# A nanobody against ribosomal protein uL6, one variant at a time

Our starting design was a nanobody modelled against large ribosomal subunit protein uL6 from Karelsulcia muelleri, where it lay across a patch made mostly of loops and strands. All structures and binding effects here were computed, so none should be taken as an experimental result.

Target sequence: MSRIGNIPVLIPNNVFVKKQDNIIYINGPLGKLNQKIIGDINIIINNNNIIVKRKHNDKKNRALHGLYRMLIYNMIKGVYNGFKKKLELIGVGFRAKNNSNILDLNIGYSHNIIIKLPKSITLEVKMEKNKNTQIILKSYDKQLLGIVAAKIRSLRKPEPYKGKGIRYINEYVIKKTGKSAK

Starting nanobody, numbered sequentially along the chain: EVQVVESGGGLVQPGGSLRLSCAASGFPSTYKINYVGWYRQAPGNQHERVAIIFTDGDAYYPDSVKGRFTISRDNAKNTGYLQMNSLKSEDTAVYYCATGLRKGHTPKGTYWGQGTQVTVSS

The binder's Tyr35, in CDR1, and Phe54, in CDR2, both rested against target loop residues Asn14 and Pro29. Nearby, binder Tyr60 covered target Phe16 and Asn27, while binder Asp56 and Asp58 formed salt bridges with target Lys32. CDR3 reached a second patch, placing His105 among target residues 120 to 122 and 138 to 140. We will call the best design at each stage the template.

## Design 1: Tyr35Thr, Phe54Asn and Tyr60Val

The predicted affinity of the Tyr35Thr, Phe54Asn and Tyr60Val variant, set against the start, came out far behind. The original rings had covered target Asn14, Phe16 and Asn27 through Pro29, and the variant could not be placed reliably. Lost aromatic packing was a likely cause, though no single substitution could be blamed.

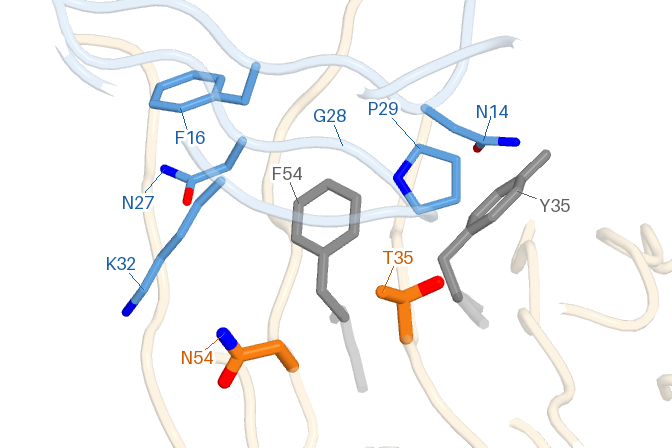
Phe54Asn and Tyr35Thr near target Asn14, Asn27 and Pro29, with old side chains gray, new ones orange and target residues blue. The close-ups each come from a single predicted structure, whose polar contacts are dashed; the description keeps to bonds found in a majority of the models.

## Design 2: His105Asn

As far as predicted binding went, His105Asn was highly detrimental. Histidine had hydrogen-bonded to target Thr122 and nestled against its neighbors, whereas asparagine left the binder's position uncertain. Asparagine can also form hydrogen bonds, so the missing ring probably mattered.

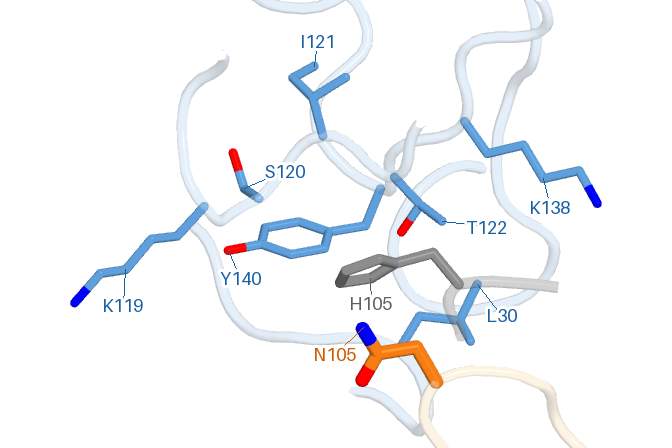
His105Asn with target Ser120, Thr122, Lys138 and Tyr140.

## Design 3: Phe54Gln, Asp58Tyr and Pro107Phe

Introducing Phe54Gln, Asp58Tyr and Pro107Phe sharply lowered predicted binding. The old residues had respectively covered target Pro29, paired with target Lys32, and touched target Leu30 and Asn81. No dependable complex emerged, and the three effects could not be separated.

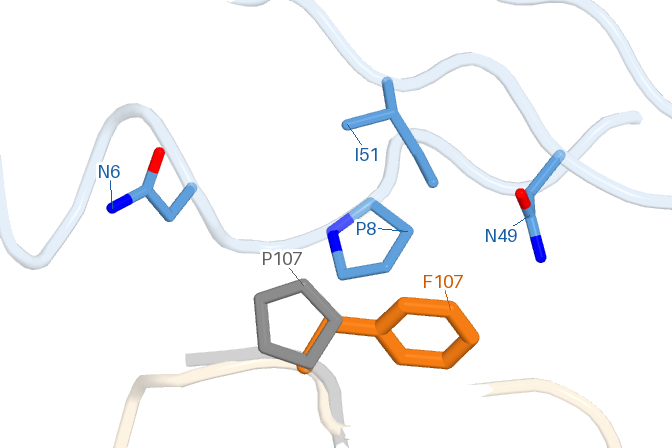
Pro107Phe, with the old binder laid onto the new pose, near target Asn6, Pro8, Asn49 and Ile51.

## Design 4: Pro107Tyr

The computed change in binding for Pro107Tyr was a large decrease. Proline had sat against target Leu30 and Asn81, but tyrosine gave no trustworthy arrangement. CDR3 may have needed proline's compactness or its restraint on the backbone.

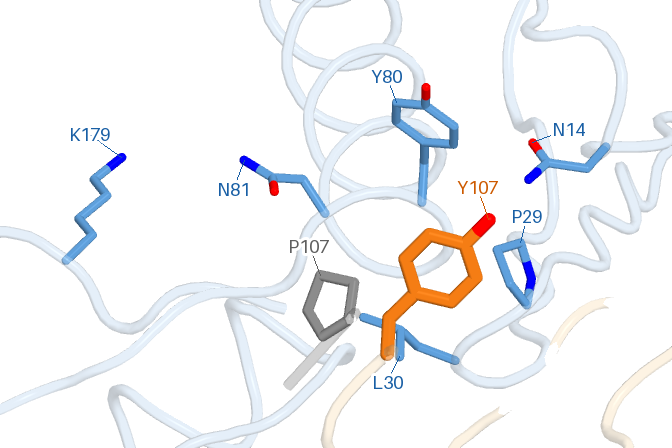
Pro107Tyr with target Pro29, Leu30, Tyr80 and Asn81.

## Design 5: Tyr35Trp

After Tyr35Trp, predicted affinity was reduced. Tryptophan still lay against target Asn14 and Pro29, but lacked tyrosine's hydrogen bond to Asn14. Binder His105 also lost a hydrogen bond to target Thr122, suggesting that the larger ring disturbed the fit further away.

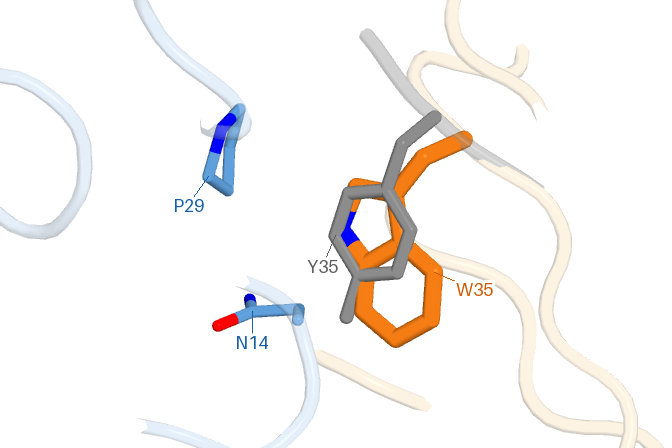
Tyr35Trp with target Asn14 and Pro29.

## Design 6: Phe54Tyr

Carrying Phe54Tyr, the binder was improved in predicted binding. The ring stayed against target Asn27, Gly28 and Pro29, and the residue gained hydrogen bonds to the backbone of target Asn14 and Asn27. Binder Arg49 also made new contacts, although CDR3 lost some. Adding a hydroxyl while keeping the ring plausibly explained the gain, and this design became the template.

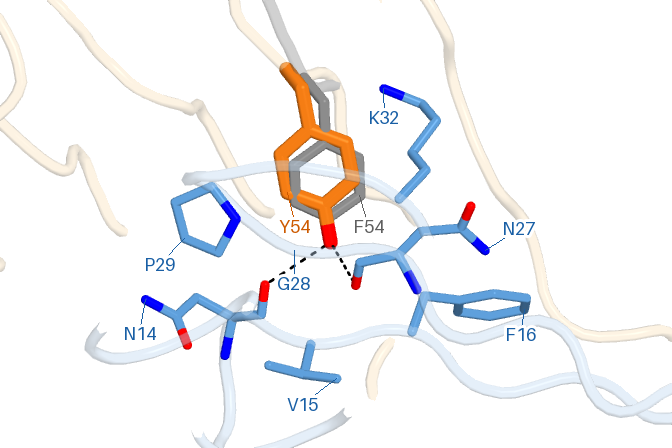
Phe54Tyr with target Asn14, Asn27, Gly28 and Pro29.

## Design 7: Pro107Phe

The modelled affinity of the Pro107Phe variant came out behind that of the new template. Proline had only grazed target Leu30 here. Phenylalanine reached target Pro29, while binder Tyr35 lost its hold on that residue, so the new ring may have displaced a useful contact.

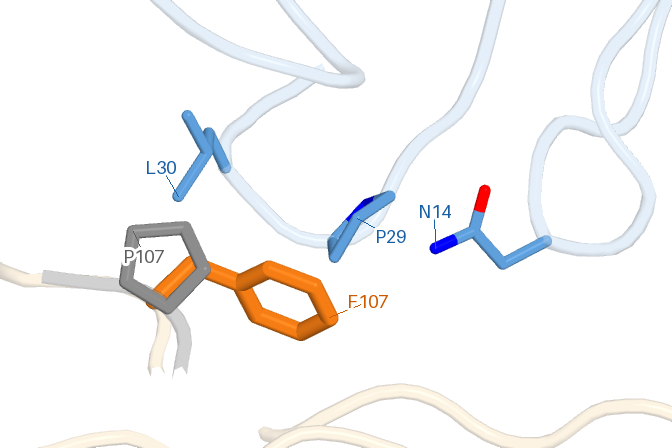
Pro107Phe with target Asn14, Pro29 and Leu30.

## Design 8: Tyr54Lys, Asp58Glu and Tyr61Leu

Together, Tyr54Lys, Asp58Glu and Tyr61Leu were strongly detrimental to predicted binding. The binder had no reliable placement. Trading the ring at 54 for a positive charge near target Lys32 was one plausible cause, but the salt-bridging acid was also lengthened, and the tyrosine that had brushed target Phe16 was replaced.

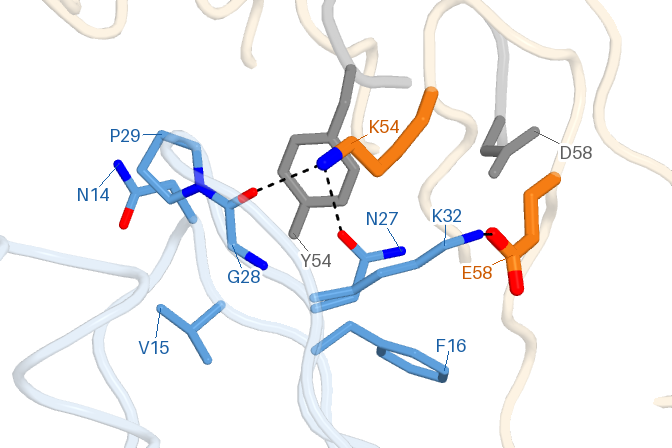
Tyr54Lys and Asp58Glu with target Asn14, Asn27, Pro29 and Lys32.

## Design 9: Asn34Val

Introducing Asn34Val lowered predicted binding. Both side chains merely skimmed target Pro29, so local contacts did not explain the result. Elsewhere, binder Arg49 lost hydrogen bonds to the backbone of target Pro12 and Asn47.

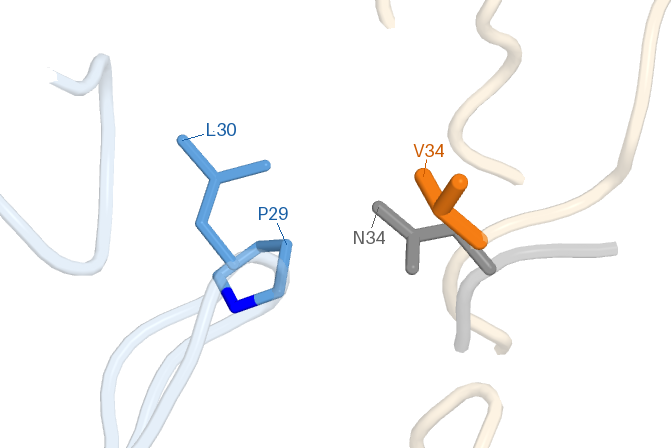
Asn34Val with target Pro29 and Leu30.

## Design 10: Tyr54Phe, Asp56Gly and His105Tyr

For Tyr54Phe, Asp56Gly and His105Tyr, the computed change in binding was an increase. The binder shifted, position 54 gave up its hydrogen bonds, and position 56 lost its salt bridge to target Lys32. But where His105 had touched only target Thr122 in the template, Tyr105 spread across target residues 120 to 122 and 138 to 140 and hydrogen-bonded to the backbone of target Lys119. That broader fit may have outweighed the losses. All three substitutions passed into the new template.

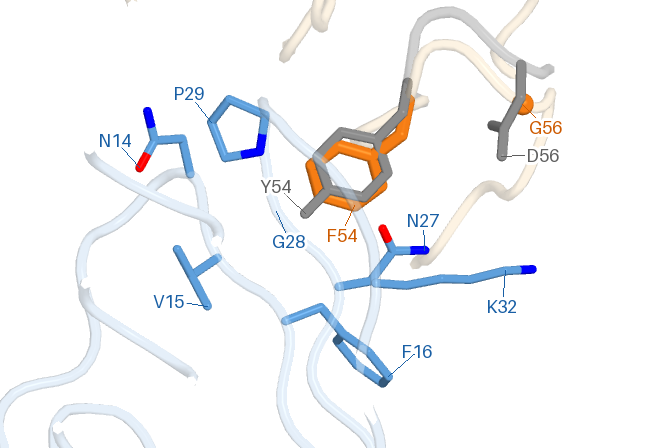
Tyr54Phe and Asp56Gly with target Asn14, Asn27, Pro29 and Lys32.

## Design 11: Val36Ile, Arg102Thr and Lys103Asp

The expected affinity of the Val36Ile, Arg102Thr and Lys103Asp variant fell behind the template's. Binder positions 36 and 103 made no lasting target contact before or after, while threonine scarcely reached target Leu30, where arginine had rested. Binder Tyr105 also lost its bond to target Lys119, so the combination may have unsettled CDR3.

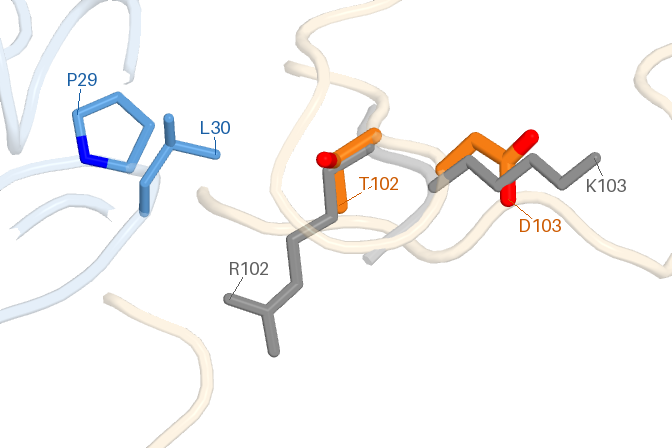
Arg102Thr and Lys103Asp with target Pro29 and Leu30.

## Design 12: Tyr105His

As far as modelled binding went, Tyr105His was detrimental. Histidine hydrogen-bonded to target Thr122, but gave up the bond to target Lys119 and the packing against target Ile121 and Ser139. This reversal isolated position 105 and supported tyrosine's contribution to Design 10, probably through its longer reach.

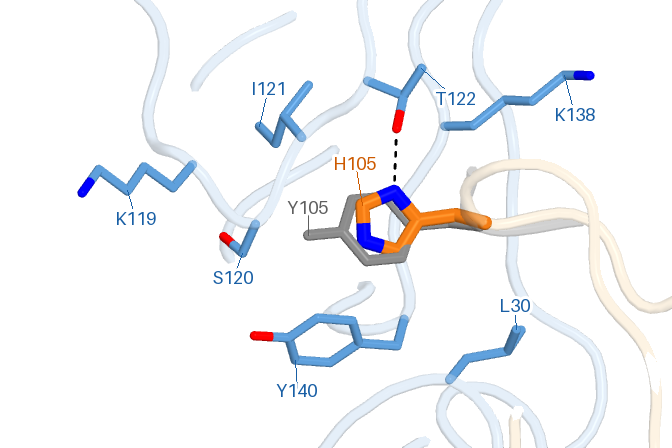
Tyr105His with target Lys119, Ile121, Thr122 and Tyr140.

## Design 13: Asn34Ser

Introducing Asn34Ser raised predicted binding. Serine touched target Pro29 as asparagine had. Binder Arg102 gained a hydrogen bond to that proline's backbone, while binder Tyr35 lost its bond to target Asn14. The smaller polar side chain perhaps let neighboring loops settle in a way that branched valine had not. This design became the template.

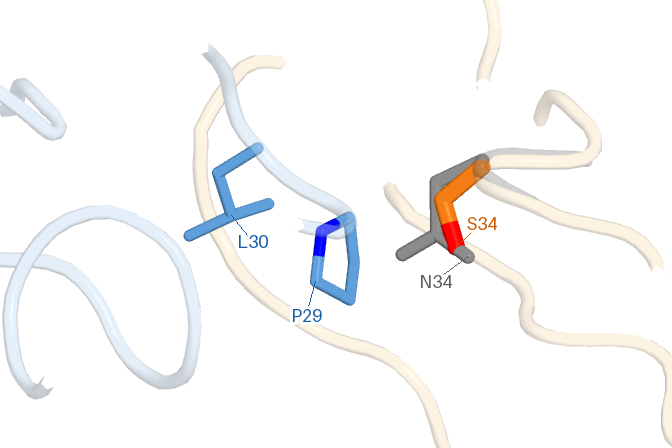
Asn34Ser with target Pro29 and Leu30.

## Design 14: Arg102Val

Carrying Arg102Val, the binder was about unchanged in predicted binding. Valine lost arginine's hydrogen bonds to the backbone of target Pro29 and Leu30, but still leaned on Leu30, now joined by binder Pro107. Nonpolar contact apparently compensated. The template kept arginine.

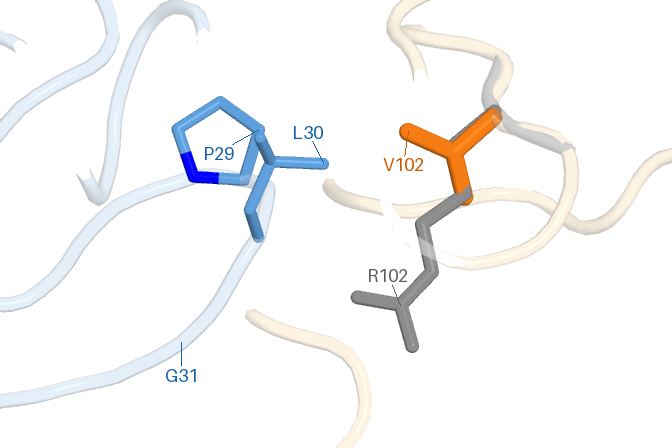
Arg102Val with target Pro29, Leu30 and Gly31.

## Design 15: Phe54Gln

The predicted affinity of the Phe54Gln variant came out behind the template's. Glutamine hydrogen-bonded to the backbone of target Asn14 and Asn27, as tyrosine once had, but its packing shrank to target Gly28 alone. Those bonds seemed unable to replace an aromatic face.

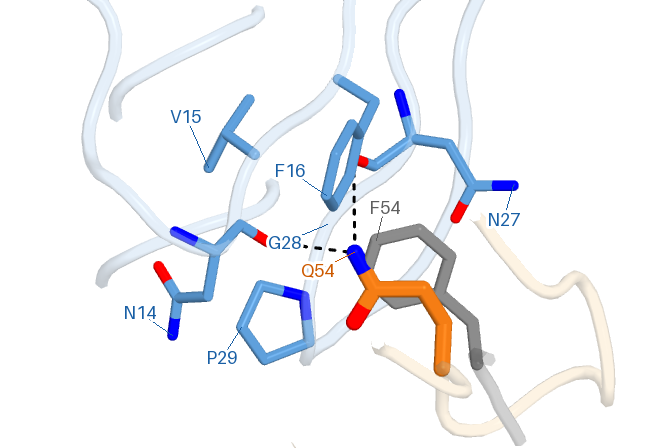
Phe54Gln with target Asn14, Asn27, Gly28 and Pro29.

## Design 16: Tyr35Ala

The computed change in binding for Tyr35Ala was a decrease. Tyrosine had lain against target Asn14 and Pro29, whereas alanine made no persistent contact. Since the template already lacked the hydrogen bond here, the loss pointed to the ring's packing itself.

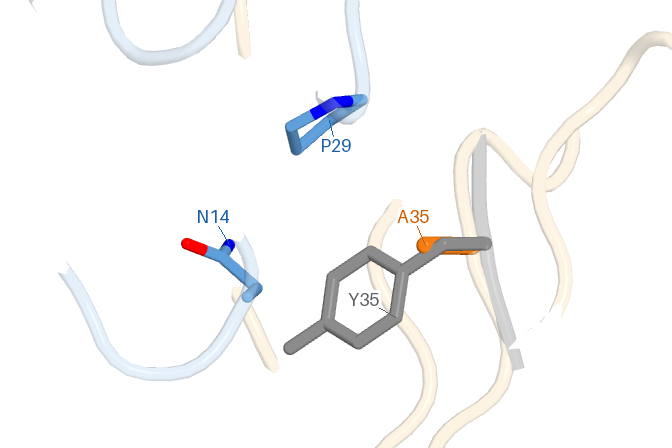
Tyr35Ala with target Asn14 and Pro29.

## What this target wanted from a binder

The best of the series was Design 13, predicted to bind far better than the start and differing from it by Asn34Ser, Asp56Gly and His105Tyr.

Final sequence: EVQVVESGGGLVQPGGSLRLSCAASGFPSTYKISYVGWYRQAPGNQHERVAIIFTGGDAYYPDSVKGRFTISRDNAKNTGYLQMNSLKSEDTAVYYCATGLRKGYTPKGTYWGQGTQVTVSS

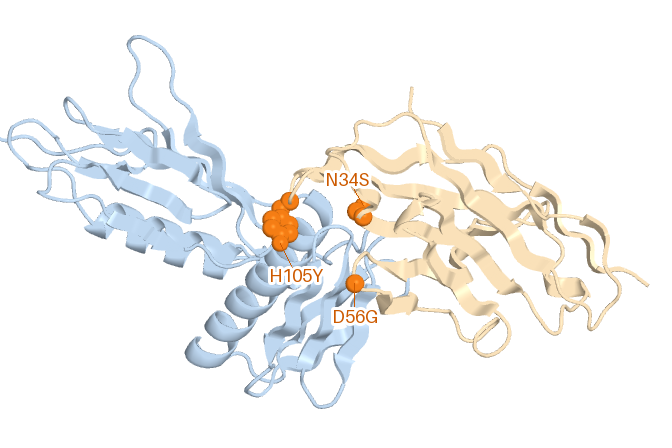
The final complex, with the target pale blue, the binder pale orange and side chains that differ from the start as orange spheres.

The predictions favored aromatic side chains on two patches. Around target Asn14 and Pro29, they preferred tyrosine at binder position 35 and a ring at 54, where tyrosine beat phenylalanine in the only isolated comparison, although the best design carried phenylalanine. Between target Lys119 and Tyr140, they preferred tyrosine at binder position 105.

Around those anchors, they favored a small serine at binder position 34 and proline at 107, and accepted arginine or valine at 102 against target Leu30. The confidently modelled final interface also kept binder Tyr39 and Arg49 on the loop around target Asn13, binder Asp58 paired with target Lys32, and binder Tyr60 over target Phe16 and Asn27. None of those four was tested alone, and neither was Asp56Gly.

On the binder, the predictions argued against removing the rings at 35, 54 or 105, enlarging 35 to tryptophan, putting valine at 34, or placing an aromatic side chain at 107.